Biochemist: The site on this cupin type-2 domain-containing protein from Gluconobacter wancherniae mixes its chemistry. A largely greasy pocket holds one acidic side chain, and around it lie prolines, aromatic rings and exposed backbone. A binder has to fill the pocket without stranding polar groups. These are the two chains, each numbered straight along its sequence.
Target: MRALFVSIVALSAPALAHAQHLDASKVSVIHPKSGVDMQELLGQGAALNSARQSIARFSIAPGTEYPESYNRASEEIFIVIAGRGTVWLDGKAQSLNTGDLVKIAPGVRHKVRADANVALSFYAISAPPFRPDDYVQTH
Starting nanobody: EVQLVESGGGLVQPGGSLRLSCAASGGTFSTNNMGWFRQAPGKEREFVAAIRSSVGSIAYADSVKGRFTISADNSKNTAYLQMNSLKPEDTAVYYCAKFTQFMIFDWGQGTLVTVSS

Structural biologist: Everything I say about structure or binding is a model's computed prediction, plausible but never tested at the bench. In the starting model, binder F102 in CDR3 fills the pocket, touching target M38, A56, F58, E76 and A124, among others. Next to it, binder Q101 bonds to the edge strand at target E40. Binder F37, F47, F99 and I104 rest against target P132.

Biochemist: First step: Q101H/F102R/F105Y. Q101 hydrogen-bonds to target E40, Q44 and S54, F102 fills the pocket, and F105 sits on target P32. Is this variant a poorer binder of the target than the template?

Structural biologist: Yes, a far poorer one by prediction, so the template stays. R102 forms a salt bridge with target E76, but the binder shifts in its site. Probably one ion pair doesn't repay putting a charge into a mostly nonpolar pocket.

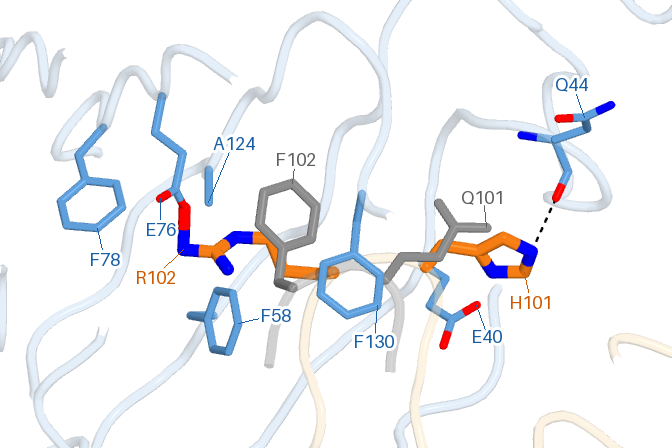
Q101H and F102R near target E40, E76 and A124; old side chains gray, new ones orange, target residues blue. Only one of the repeated predictions is pictured each time, with dashes for its possible hydrogen bonds; only those that persist from model to model count as bonds in the text.

Biochemist: Next, R52K/T100I/F102L. R52 in CDR2 only grazes target Q44, T100 touches target M38, and F102 is the pocket residue. Does this give better predicted affinity than the template has?

Structural biologist: No, poorer predicted affinity; the template stands. I100 gains target I30 and P32, and K52 bonds to the backbone of target Q44. L102, however, loses target M38, S54, I55 and I125. The likely reason is that leucine is smaller and fills less of the pocket.

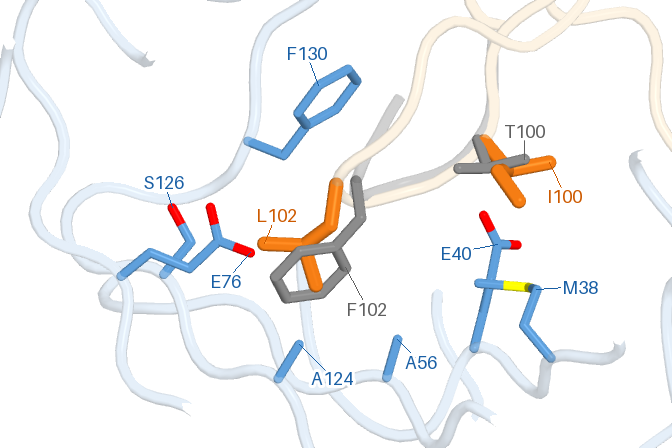
T100I and F102L beside target M38, E76 and A124.

Biochemist: Now M103F alone. M103 lies against target P32, Y66, P67 and Y135. Is the variant a stronger binder?

Structural biologist: No, it is expected to bind about as well, and the template is kept. F103 holds target P32, Y66 and Y135, and trades P67 for F58. One large nonpolar side chain seems to stand in for another here.

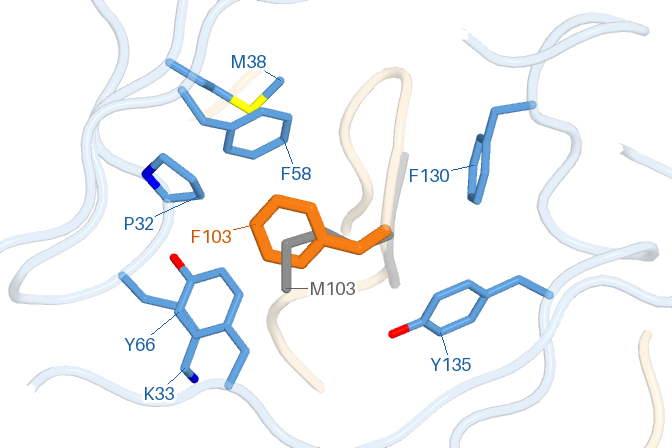
M103F among target P32, F58, Y66 and Y135.

Biochemist: I'm planning to introduce F29W, in CDR1, where F29 has no steady contact with the target. What happens to binding?

Structural biologist: Predicted binding stays put, and so does the template. W29 finds no steady contact either. The small changes are elsewhere: binder A50 gains target P132 while F37 loses it. A residue off the interface probably has little to offer.

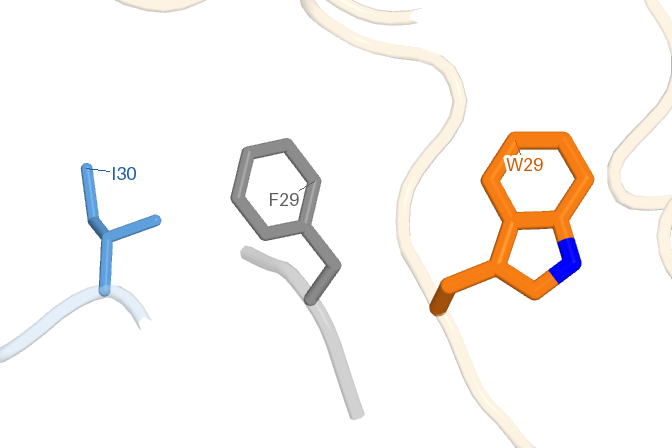
F29W, with target I30 drawn.

Biochemist: Hypothetically, would F29N/Q101G/M103L/F105L make this binder worse or better? It removes the Q101 side chain and its bonds, and trims M103 and F105, which both touch target P32.

Structural biologist: Neither, by prediction; the template remains. G101 keeps its backbone bond to target E40 and adds one to target S54. L103 and L105 still cover target P32. Perhaps the backbone bonds make up for the missing side chain, though four replacements together can't prove it.

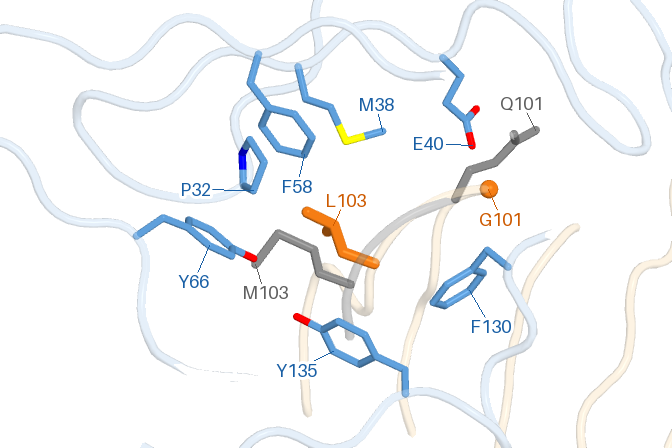
Q101G and M103L near target P32, E40, F58 and Y66.

Biochemist: Then N33T/F102Y/I104P/F105Q. N33 just reaches target E40, F102 fills the pocket, I104 touches target P132 and Y135, and F105 touches target P32. Is it a poorer binder than the template?

Structural biologist: Yes, far poorer in the model, so it isn't carried forward. The binder shifts, Y102 loses target S54, I55, I125 and S126, and P104 loses target P132. Tyrosine's hydroxyl may suit this greasy pocket badly, but the share of each replacement is unknown.

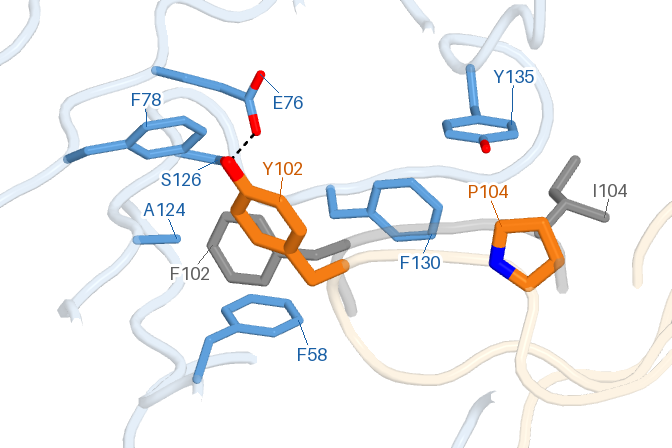
F102Y and I104P near target F58, E76, A124 and Y135.

Biochemist: F102I tests the pocket residue alone. Does it give better predicted affinity than the template has?

Structural biologist: No, poorer, and the template holds. I102 keeps target A56, F58, E76 and A124 but loses M38, S54 and I55. With nothing else replaced, the loss belongs to this side chain, probably because isoleucine is smaller than phenylalanine.

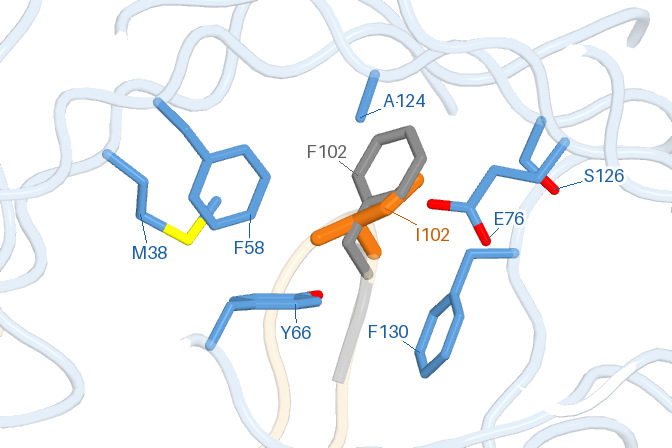
F102I in the pocket, with target M38, F58, E76 and A124.

Biochemist: Now T100A alone. T100 touches target M38. Is the variant a stronger binder?

Structural biologist: Yes, stronger by prediction, and it becomes the new template. A100 still touches target M38. Nearby, the Q101 side chain now bonds to the backbone of target L42 instead of to S54, and the F102 backbone bonds to target Y66. Binder F37 and F99 each lose a contact, so the contacts don't clearly explain the gain.

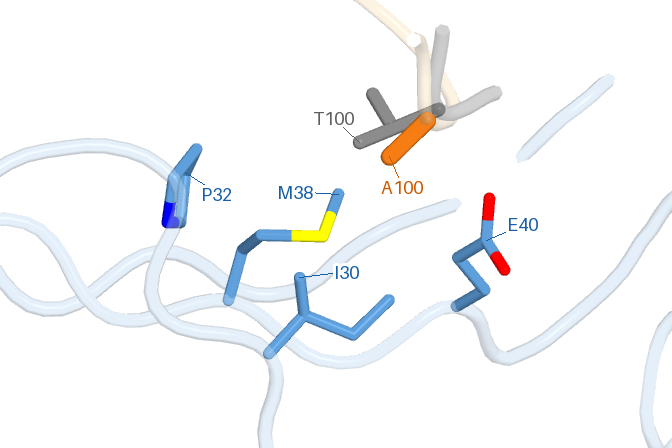
T100A beside target I30, P32, M38 and E40.

Biochemist: On that template, I'm planning to introduce Q101K/F102Y/I104T. Q101 bonds to target E40 and L42, F102 fills the pocket, and I104 covers target P132 and Y135. What happens to binding?

Structural biologist: Predicted binding decreases sharply, and the template stays. The model can't place these residues reliably, so there are no new contacts to interpret. All three replacements put polar groups where the loop meets a largely greasy surface, which may be the trouble.

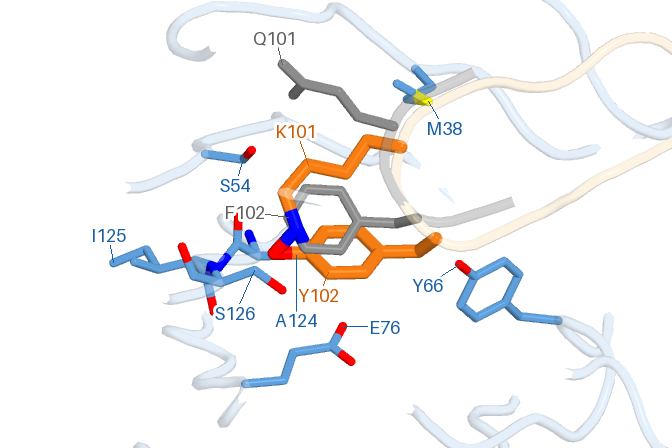
Q101K and F102Y, with target M38, S54, E76 and A124.

Biochemist: Hypothetically, would S54R/V55I/Q101N make the binder worse or better? The binder's own S54 has no steady contact, V55 grazes target G45, and Q101 bonds to target E40 and L42.

Structural biologist: Better, the model predicts, and this is the new template. I55 now covers target Q44 and G45. N101 keeps the backbone bond to target E40, while its side chain bonds to the backbone of target Q44. Binder R52 also gains bonds to the backbone of target Q44 and F130. Isoleucine's extra bulk may help, but the three replacements aren't separated.

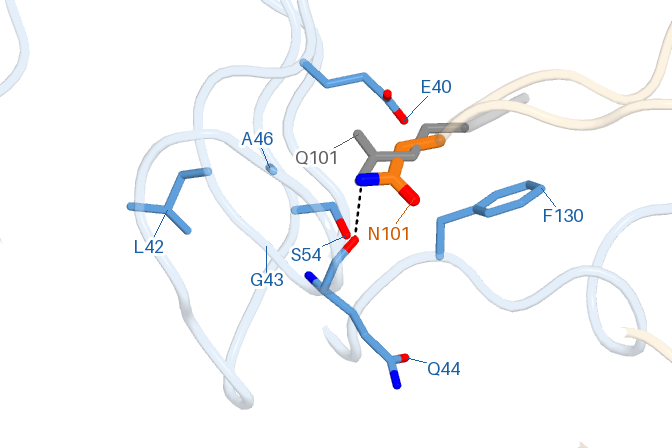
Q101N near target E40, L42, Q44 and F130.

Biochemist: Next is R52K/F102W/I104T. R52 holds the backbone of target Q44 and F130, F102 fills the pocket, and I104 covers target P132 and Y135. Is it a poorer binder than the template?

Structural biologist: Yes, far poorer as modelled, and the template is unchanged. W102 keeps only target F58, E76 and A124, K52 loses F130, and T104 makes little contact. Tryptophan is probably too bulky for the pocket, though the other two replacements may contribute.

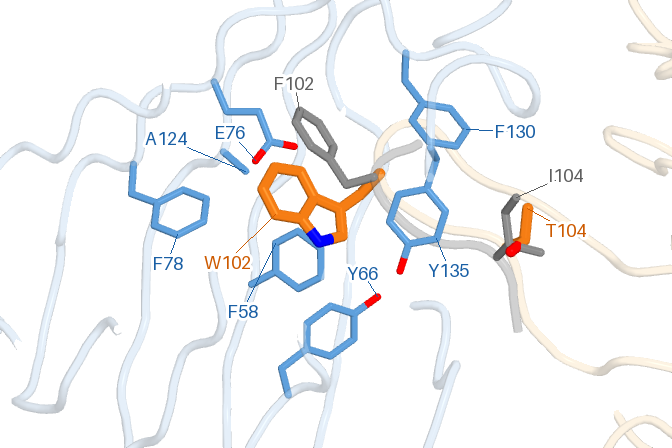
F102W and I104T near target F58, E76, A124 and Y135.

Biochemist: And N33H/A100V/I104L/F105V? N33 just reaches target E40, A100 touches M38, I104 covers P132 and Y135, and F105 covers P32, all on the target. Does it give better predicted affinity?

Structural biologist: No, poorer, so the template carries on. H33 gains target F130 and P132, and V100 gains I30 and P32. But L104 loses target P132, and binder R52 and N101 each lose a side-chain bond to the target's backbone. Those lost bonds may outweigh the added greasy contact.

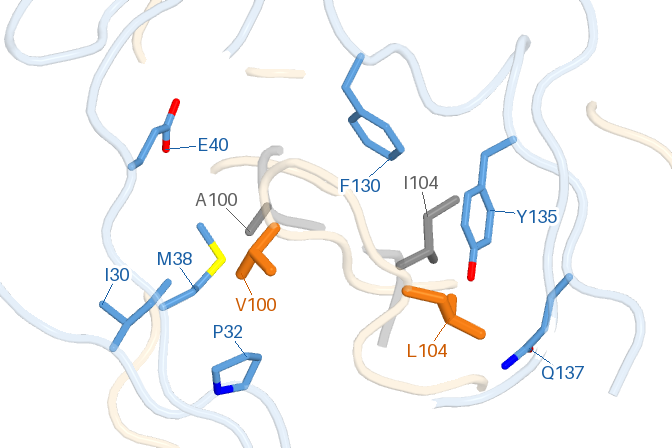
A100V and I104L near target I30, P32, M38 and Y135.

Biochemist: F99H/F102W/D106N, then. F99 rests on target P132, F102 fills the pocket, and D106 hardly meets target P32. Is the variant a stronger binder?

Structural biologist: No, a much weaker one by prediction, and the template stays. None of the three new residues is placed reliably, so contacts can't explain why. Bulky tryptophan in the pocket is one suspect, and polar histidine against proline is another.

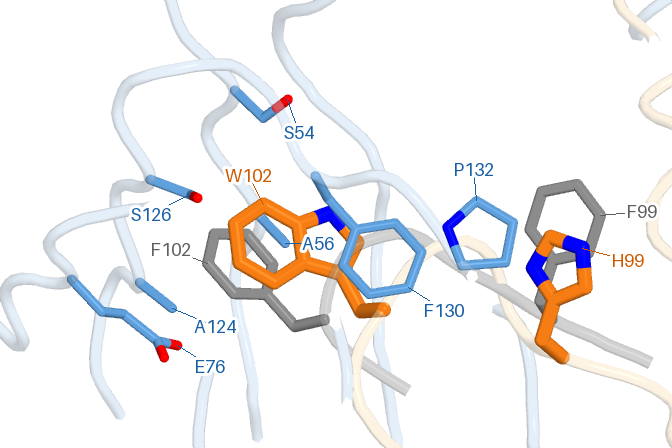
F99H and F102W, with target A56, E76, A124 and P132.

Biochemist: I'm planning to introduce R52Y/N101I/F102H/I104Y. R52 and N101 bond to the backbone of target Q44, F102 fills the pocket, and I104 covers target P132 and Y135. What happens to binding?

Structural biologist: It decreases sharply in the prediction, so the template is kept. H102 hydrogen-bonds to target E76 and S126, yet the binder shifts, Y52 has no steady contact, and I101 has no side-chain hydrogen bond. A polar ring in a mostly nonpolar pocket probably costs more than its new bonds return.

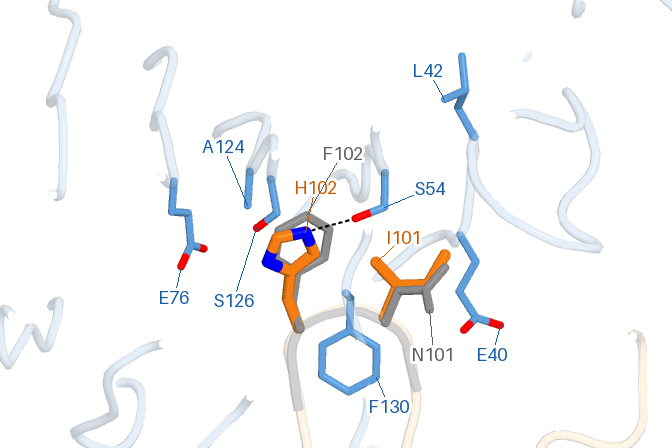
N101I and F102H near target E40, S54, E76 and S126.

Biochemist: Hypothetically, would F99L alone make the binder worse or better? F99 rests on target P132.

Structural biologist: Worse, by prediction, and the template stands. L99 still touches target P132, but binder R52 loses all its contacts with target Q44 and F130. Leucine lacks phenylalanine's broad aromatic face, which may matter beside proline.

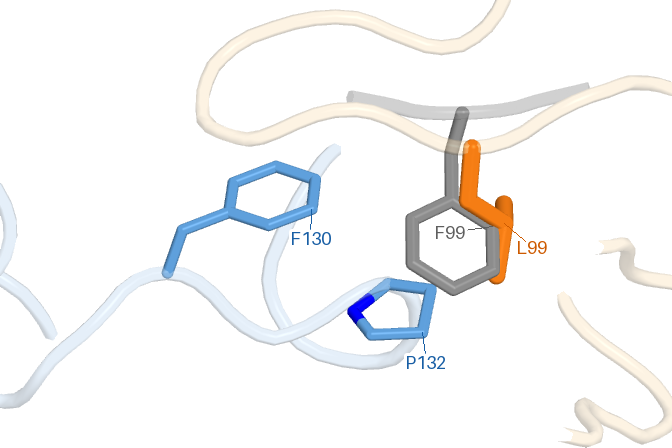
F99L beside target F130 and P132.

Biochemist: Now R52W/A100T/F102M/M103G. R52 bonds to the backbone of target Q44 and F130, A100 touches M38, F102 fills the pocket, and M103 covers P32, Y66 and P67. Is it a poorer binder than the template?

Structural biologist: No, a better one is predicted, and it becomes the template. The binder shifts. W52 covers target Q44, R131 and P132, and M102 keeps every pocket side-chain contact F102 had. G103 gives up most of its contacts, while binder S30 and T31 now bond to target E40. Tryptophan's broad surface may help, but the gain belongs to the set.

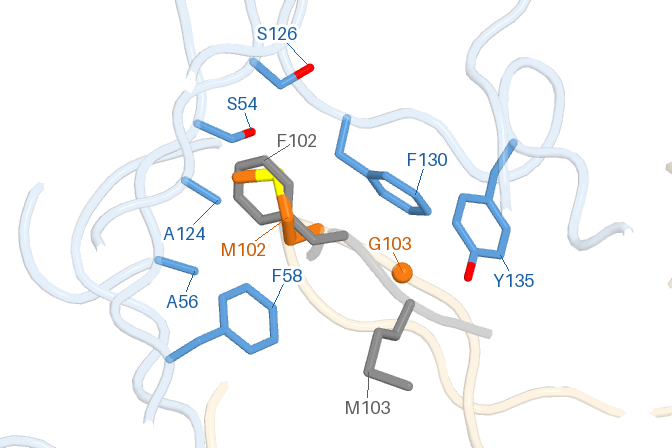
F102M and M103G near target A56, F58, A124 and Y135.

Biochemist: Last, S30G/I58T/M102F. S30 bonds to target E40, I58 has no steady contact, and M102 fills the pocket. Does this give better predicted affinity than the template has?

Structural biologist: No, about equal, so the template is unchanged. F102 loses only target I55, while G30 loses the bond to E40 and T100 gains I30. Methionine and phenylalanine probably both fill the pocket well.

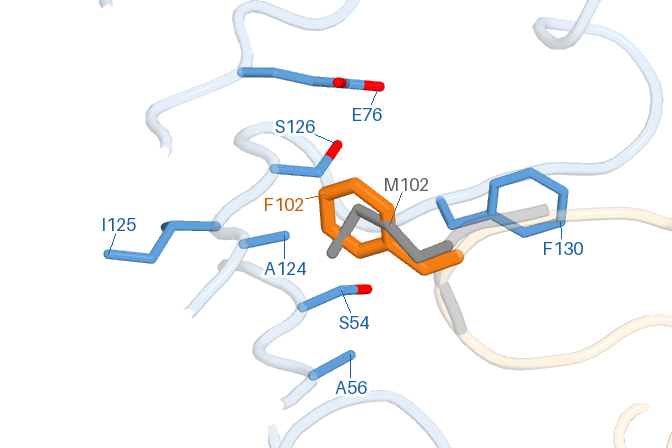
M102F in the pocket, with target A56, E76, A124 and I125.

Biochemist: So which design finishes best?

Structural biologist: The one carrying R52W/S54R/V55I/Q101N/F102M/M103G relative to the start, with T100 back in place. It is predicted to bind far better than the starting nanobody.
Final nanobody: EVQLVESGGGLVQPGGSLRLSCAASGGTFSTNNMGWFRQAPGKEREFVAAIWSRIGSIAYADSVKGRFTISADNSKNTAYLQMNSLKPEDTAVYYCAKFTNMGIFDWGQGTLVTVSS

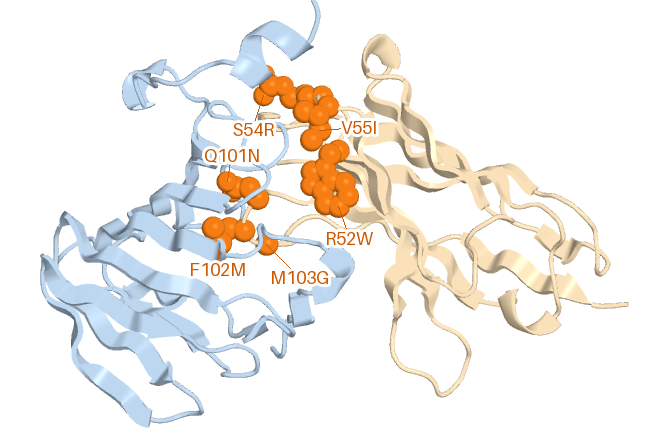
The whole final complex, target pale blue and binder pale orange, with side chains that differ from the start as orange spheres.

Biochemist: What does this target want from a binder?

Structural biologist: The predictions favor a long or broad nonpolar side chain at 102, either F or M. Isoleucine alone is predicted to be worse, and L, Y, W, H and R appear only in sets that lose. Target E76 is no invitation to put a charge or a polar ring there.

At 99, keep phenylalanine against target P132, since leucine alone costs predicted affinity. At 104, isoleucine looks safest: P, T, L and Y all sit in losing sets, though none is tested alone.

At 101, a small residue whose backbone bonds to target E40 seems to suit. Asparagine is in a set that gains and glycine in one that holds even, while H, K and I are in sets that lose. At 52, tryptophan over target Q44, R131 and P132 looks promising, but only as part of a set.

Position 103 is forgiving, taking F alone and L or G in sets. Position 100 depends on its surroundings: alanine helps on its own, yet threonine returns in the best design. I'd avoid polar groups in the pocket, and spend little effort on residues like 29 that don't reach the target.